Designing a minibinder against a Rhodospirillales thioesterase

The target was a thioesterase from Rhodospirillales, a member of a class of enzymes that hydrolyse thioester bonds. Its site was a face of beta strands and the adjoining loops, where hydrophobic side chains lay among several arginines.

Target sequence: MSQPMNEQSPTIDTTRAETFRHWTPVTLRFSDQDSMGHINNVSYGAFVEAGRNAFVTQYLKPDTHPGIDFVLARVTIDFRAEMHYPGTIDVGTCIKRIGNSSITIGTGIFKDGVLHATAESTNVFIDLGTRKSCPVPADIRSELERLLIEAAGV

The starting binder was a helical protein of 93 residues: MLELSDFSDEEAFDIFQDVINDVLDDDDPAYMRYELIDALADFTDYYNNEEAAEIVEDAIDKAKEMGPDDFRDFARKQVDKVVEIVRADAERR

Computed backbone of the complex, before any changes:
Amino acid sequence: MSQPMNEQSPTIDTTRAETFRHWTPVTLRFSDQDSMGHINNVSYGAFVEAGRNAFVTQYLKPDTHPGIDFVLARVTIDFRAEMHYPGTIDVGTCIKRIGNSSITIGTGIFKDGVLHATAESTNVFIDLGTRKSCPVPADIRSELERLLIEAAGV
Amino acid sequence: MLELSDFSDEEAFDIFQDVINDVLDDDDPAYMRYELIDALADFTDYYNNEEAAEIVEDAIDKAKEMGPDDFRDFARKQVDKVVEIVRADAERR
């Protein structure tokens, strides 16, 4: 007897480069290495941040959304393969989920087409005046919904 | 951009609660099931609340055998309990 298929929901696969439409190139620095010659785990956090910031700032801008900011509530990073200096990495960023006030952002870190890490971050829109969460602004939500459909259709 | 360390513990509580409620209200039951455990674990760990953490562990064990429909009703009750316990403890700190 086959089990119901609804117990697994593979929607967005951040291990595949084809999932991503937003790409941020990052040049590796000599100081990103640990003493063993591998890119250190702390540097992966910075790479994820670079992709996330480049993605979010395309939509959330001070002049169009005054008094609204964006909080990183959680980030997880899965290290998949050792990475080495020198070179340039390609940081892919996508939307995975849109809640009322929060969004989930997915990240894939690639060097020369090889996956080295994936990440997932939970981000919350904040009203700076109240310092409380606020709904995702309607214009941003519309754009993110389009991006979510595109990422899921890959 | 901001991080949770830019907020007081009380302010962070509201942020966690909003994330948890967003997960609970998701129309996709597979996503909700998958993400809720992580969101609750992060919440109870951030506040270092052992009573709430035990409730989450027990809920995970009970939920392993539930179908998606039963899980949503069960999960809402567990979230209410966990949030109340952490809130009461956080107010005493």

The binder's N-terminal loop lay along the target strand around V71, its first helix crossed V124 and I126, and its second helix faced R74 and R97. All structures and outcomes here came from computational prediction, and real binding may differ. Each mutant was made from the current lead, initially the starting binder, and compared with it.

L2R weakened the modelled interaction. In the binder's N-terminal loop, L2 had rested against target D69 and V71 and made backbone hydrogen bonds with F70 and L72. The mutant could not be placed reliably on the target, perhaps because a charged side chain suited this partly hydrophobic spot poorly.

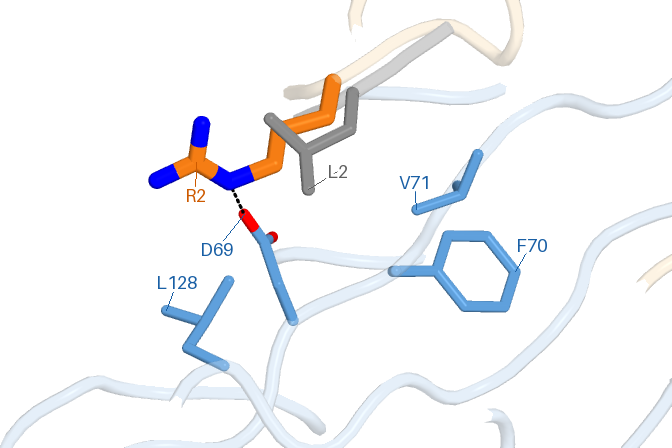
L2R near target D69, F70, V71 and L128, with the old side chain gray, the new one orange and target residues blue. Each close-up shows one of several predicted models, with close polar atoms joined by dashes; only those that persist from model to model count as bonds in the text.

D28N ranked higher and became the current lead. In the loop before the binder's second helix, D28 had only grazed target T11, and N28 kept no consistent contact. Elsewhere, binder E35 gained packing and a hydrogen bond with target T104, so the benefit of removing the charge may have been indirect.

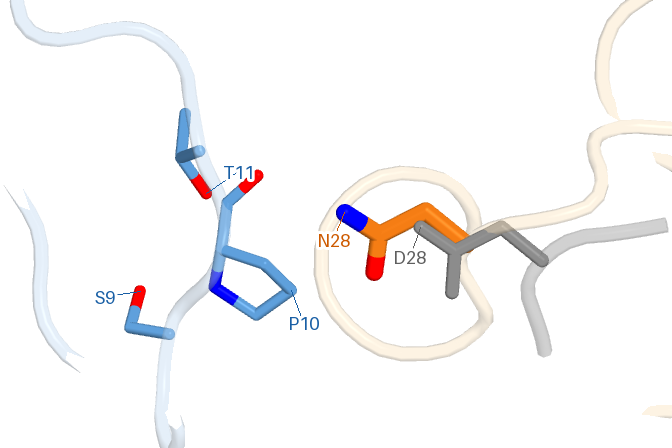
D28N beside target S9, P10 and T11.

K81R left the ranking essentially unchanged and was not kept. Neither side chain at this position in the binder's fourth helix engaged the target, although binder M1 lost its contact with target N53.

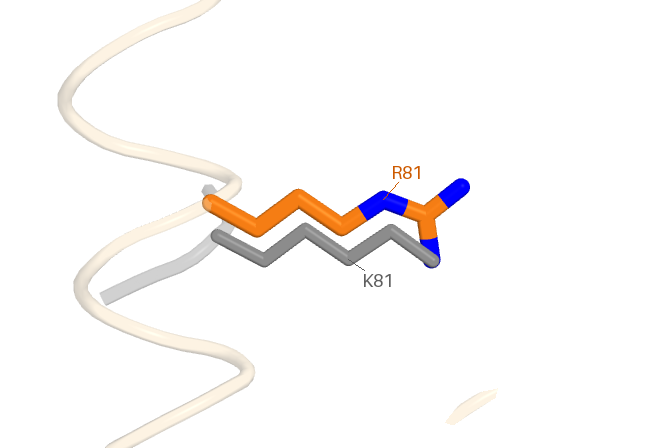
K81R, with no target residue close enough to be drawn.

With D42L, the modelled interface deteriorated. D42, in the binder's second helix, had packed against target R74 and formed a salt bridge with it. Leucine kept only the packing, and its bulky hydrocarbon may have been a poor neighbour for the charged arginine.

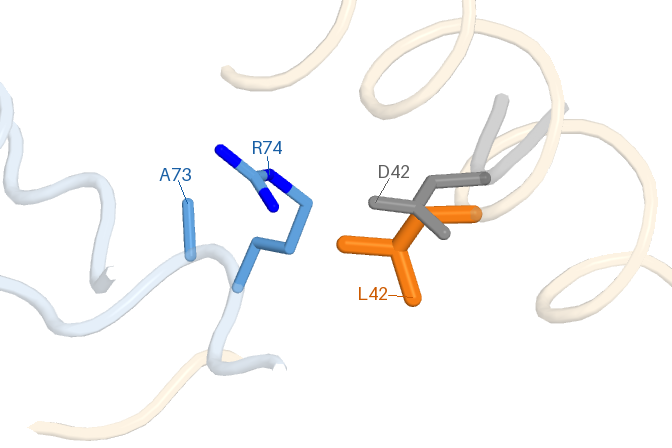
D42L next to target A73 and R74.

E3K ranked far lower. E3, in the binder's N-terminal loop, had merely brushed target V71 and L72, yet reversing its charge left no dependable binding arrangement. Such slight contacts did not explain the size of the loss.

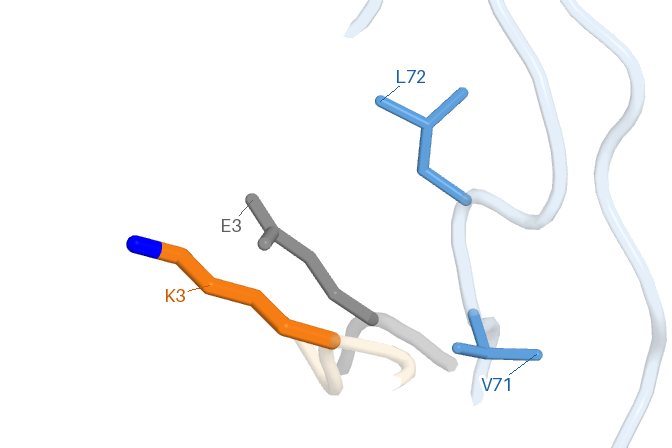
E3K beside target V71 and L72.

F7Y made the modelled interaction much weaker. F7, just before the binder's first helix, had nestled against target V71, I126 and R131, and tyrosine touched the same residues. The contacts gave no explanation, though the added hydroxyl may have been costly in these largely hydrophobic surroundings.

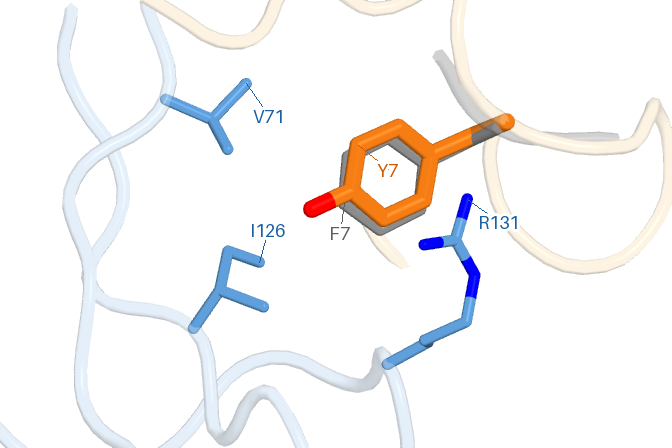
F7Y among target V71, I126 and R131.

Y31I improved the modelled interface and joined D28N in the current lead. Y31, early in the binder's second helix, had leaned on target K96 and hydrogen bonded to E120. Isoleucine lay against R97 instead, suggesting that a compact fit along the arginine was worth more than that hydrogen bond.

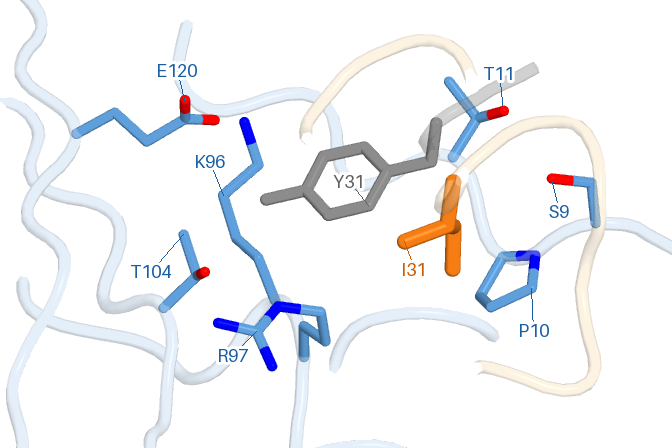
Y31I with target K96, R97, T104 and E120.

L2R, tried on this new lead, ranked lower again. Binder R2 retained the backbone hydrogen bond to target L72 but lost the one to F70, along with leucine's packing on D69 and V71. Binder E3 no longer sat near the like charge of target E49, but any relief evidently fell short of the loss.

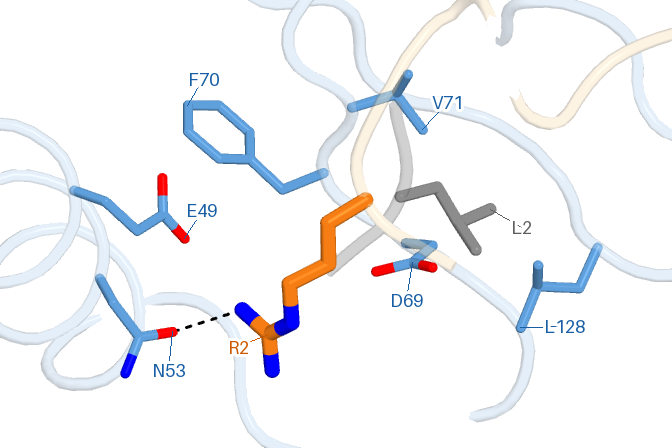
L2R with target E49, D69, F70 and V71.

L2P+E3I+E11R weakened the modelled interaction greatly, and the binder had no convincing placement. Previously, L2 had paired with the target strand, E3 had lain near target E49, and E11 in the first helix had formed a salt bridge with target R131. Proline lacks a backbone NH for strand pairing, and R11 could repel R131, but the individual effects could not be separated.

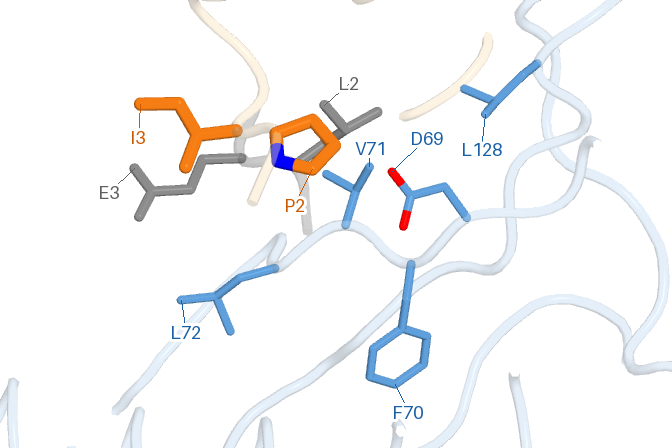
The L2P and E3I replacements along target D69, F70, V71 and L72.

D42E ranked about level with the current lead and was set aside. The longer acid still touched target R74 but no longer formed the salt bridge. That bridge therefore seemed dispensable, and its loss alone was unlikely to explain the leucine result.

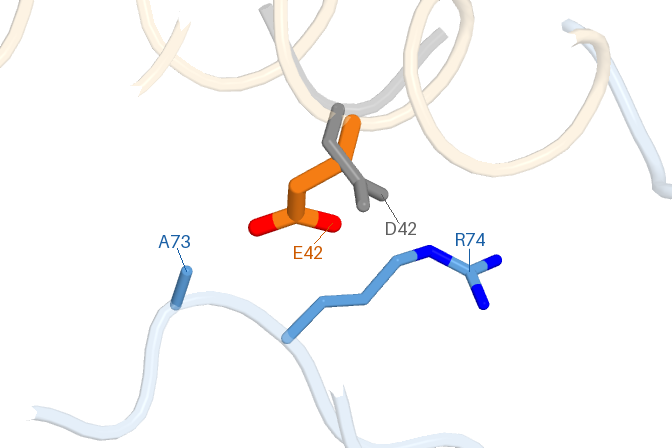
D42E next to target A73 and R74.

Under I31K+E35A+F43V, all in the binder's second helix, the modelled interface deteriorated sharply. I31 had touched target R97, while E35 had formed a salt bridge with R97 and a hydrogen bond with T104. K31 and A35 held none of these, and position 43 had no lasting target contact either way. Binder Y34 gained a contact with target M5. Losing the hold on R97 was a plausible cause, though no replacement was tested alone.

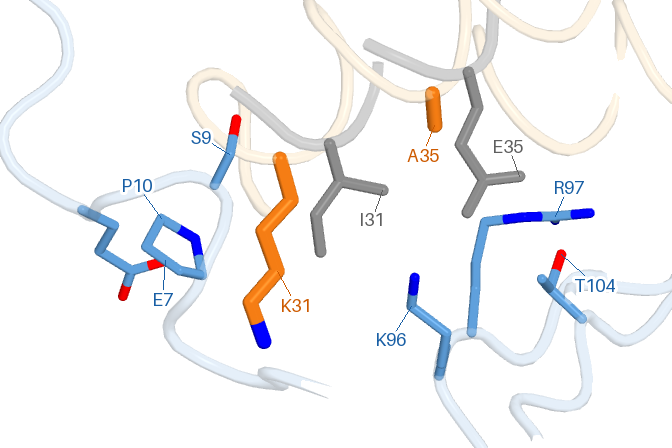
The I31K and E35A replacements near target K96, R97 and T104.

D22P ranked far lower. From the binder's first helix, D22 had lain against target G99 and N100 and hydrogen bonded to the backbone of N100, S101 and S102, as well as to the serine side chains. The mutant found no reliable position. Proline could not reproduce this carboxylate network and may also have distorted the helix.

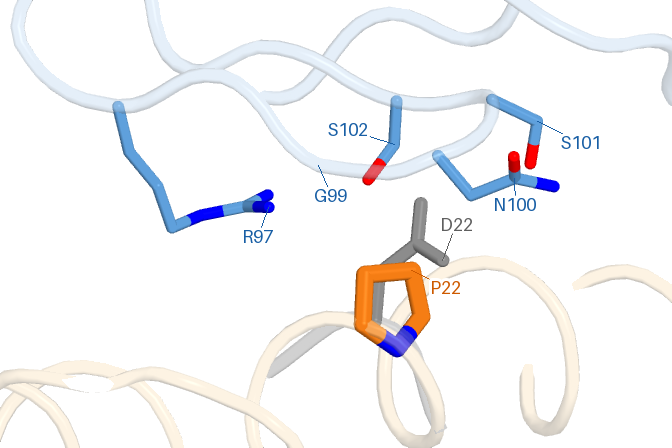
D22P, laid onto the earlier design's pose, at target G99, N100, S101 and S102.

D38E+D42A+D45K strengthened the modelled interaction, and all three second-helix replacements entered the current lead. D38 had packed on target R74 close to the like charge of E120. E38 kept the packing, avoided that proximity and hydrogen bonded to T76. A42 touched R74 without the former salt bridge, and position 45 remained out of steady contact. Binder L2 lost its backbone bond to target L72. The longer reach of E38 may have helped, but the gain belonged to the set.

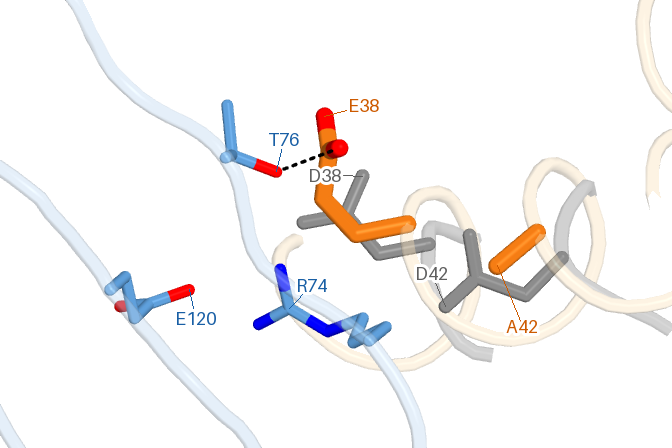
The D38E and D42A replacements with target R74, T76 and E120.

M1S ranked higher and was carried forward. The binder's first residue had packed against target N53, V56 and F70. Serine kept the F70 contact and added a hydrogen bond through its backbone to D69, while binder L2 gained packing on target L128. A smaller residue may have let the terminus settle more favorably.

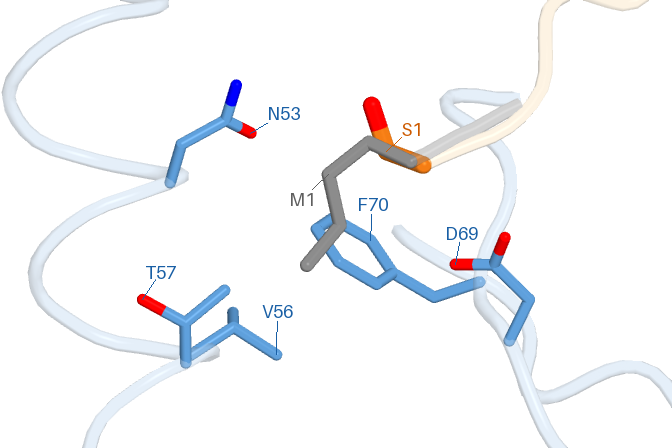
M1S near target N53, V56, D69 and F70.

F7N left the modelled interaction far weaker, with no trustworthy placement of the binder. The small, polar asparagine presumably could not replace the ring's packing against target V71, I126 and R131.

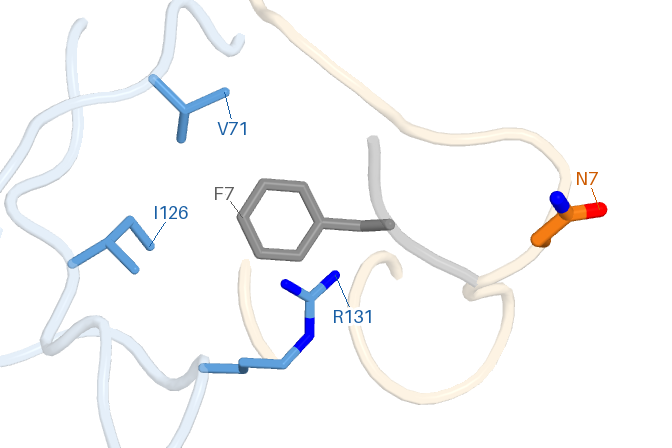
F7N, laid onto the earlier design's pose, among target V71, I126 and R131.

F7Y, repeated on the updated lead, ranked lower. This time tyrosine kept only target R131, losing V71 and I126, and binder L4 came away from target A73. Together, the mutants at this position suggested a need for a fully nonpolar ring.

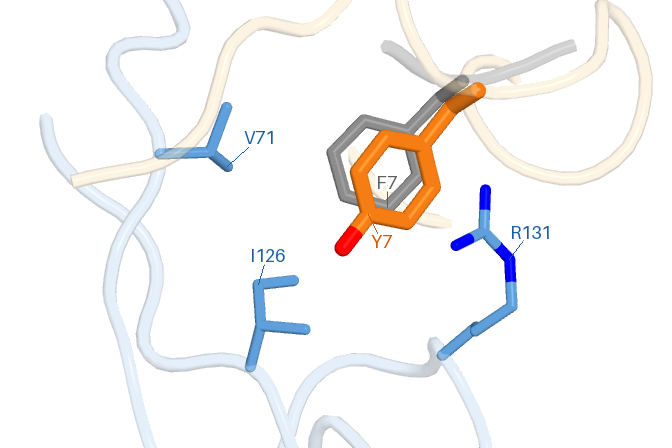
F7Y on the updated lead, with target V71, I126 and R131.

E35K caused a large deterioration in the modelled interface. Binder E35 had formed salt bridges with target R74 and R97 and a hydrogen bond to T104, despite lying near E120. With lysine, no binding arrangement was well supported, probably because a positive charge now faced both arginines.

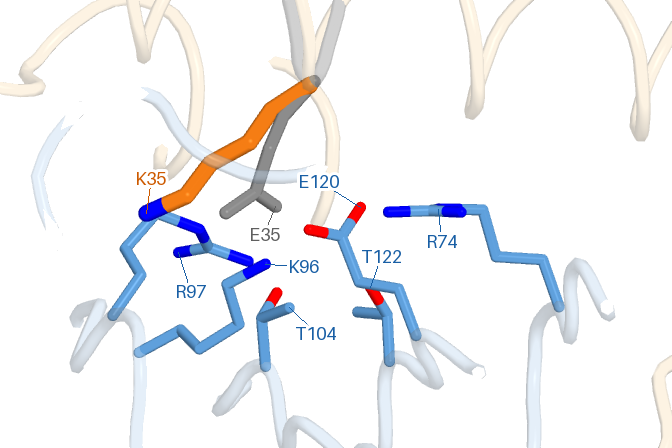
E35K, laid onto the earlier design's pose, near target R74, R97, T104 and E120.

L4V+E11A+I31L ranked lower. Binder V4 kept target A73 and gained a backbone bond to L72 but gave up V71. A11 lost the packing and salt bridge with R131, and L31 kept R97 but lost T11. The binder's N-terminus also shifted: L2 and E3 engaged L72, while S1 left D69 and F70 and L2 lost its bond to F70. Any of the three replacements could have contributed.

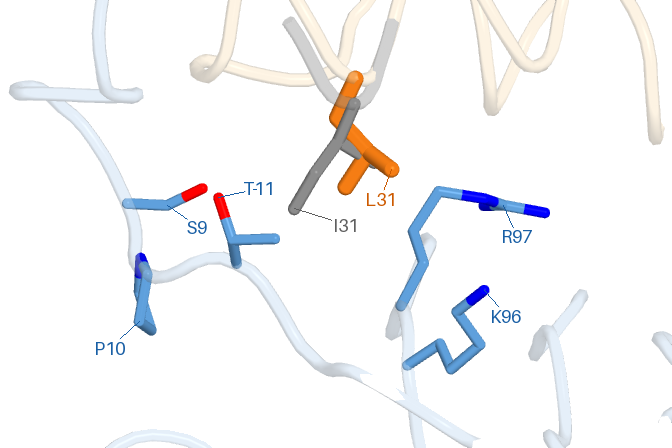
The I31L replacement near target P10, T11, K96 and R97.

The best design overall carried M1S+D28N+Y31I+D38E+D42A+D45K. It ranked far higher than the start, and its interface was predicted with confidence.

Final sequence: SLELSDFSDEEAFDIFQDVINDVLDDDNPAIMRYELIEALAAFTKYYNNEEAAEIVEDAIDKAKEMGPDDFRDFARKQVDKVVEIVRADAERR

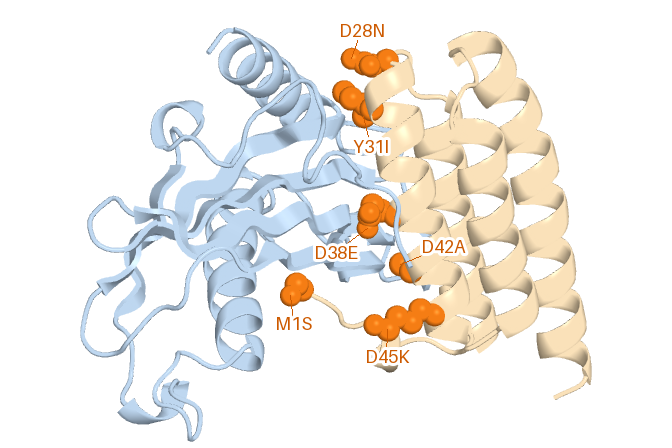
The final complex, with the target pale blue, the binder pale orange and the side chains that differ from the start as orange spheres.

Along the target strand around V71, the predictions favored a small serine at binder position 1, leucine at 2 with its backbone paired to F70, and phenylalanine at 7 against V71, I126 and R131. Binder L4, I15 and V19 extended the hydrophobic contact, though none was tested alone. Around this patch, the predictions favored aspartate at 22 for the target's N100 to S102 turn and glutamate at 35 between R74 and R97. E11 paired with target R131, but its value was never isolated. Neutral asparagine at 28 and isoleucine at 31 were preferred, as was E38 in combination with A42 and K45.

The replacements to avoid, according to the predictions, were positive charges at binder positions 2, 3 and 35, polar groups at 7, proline at 22 and leucine at 42.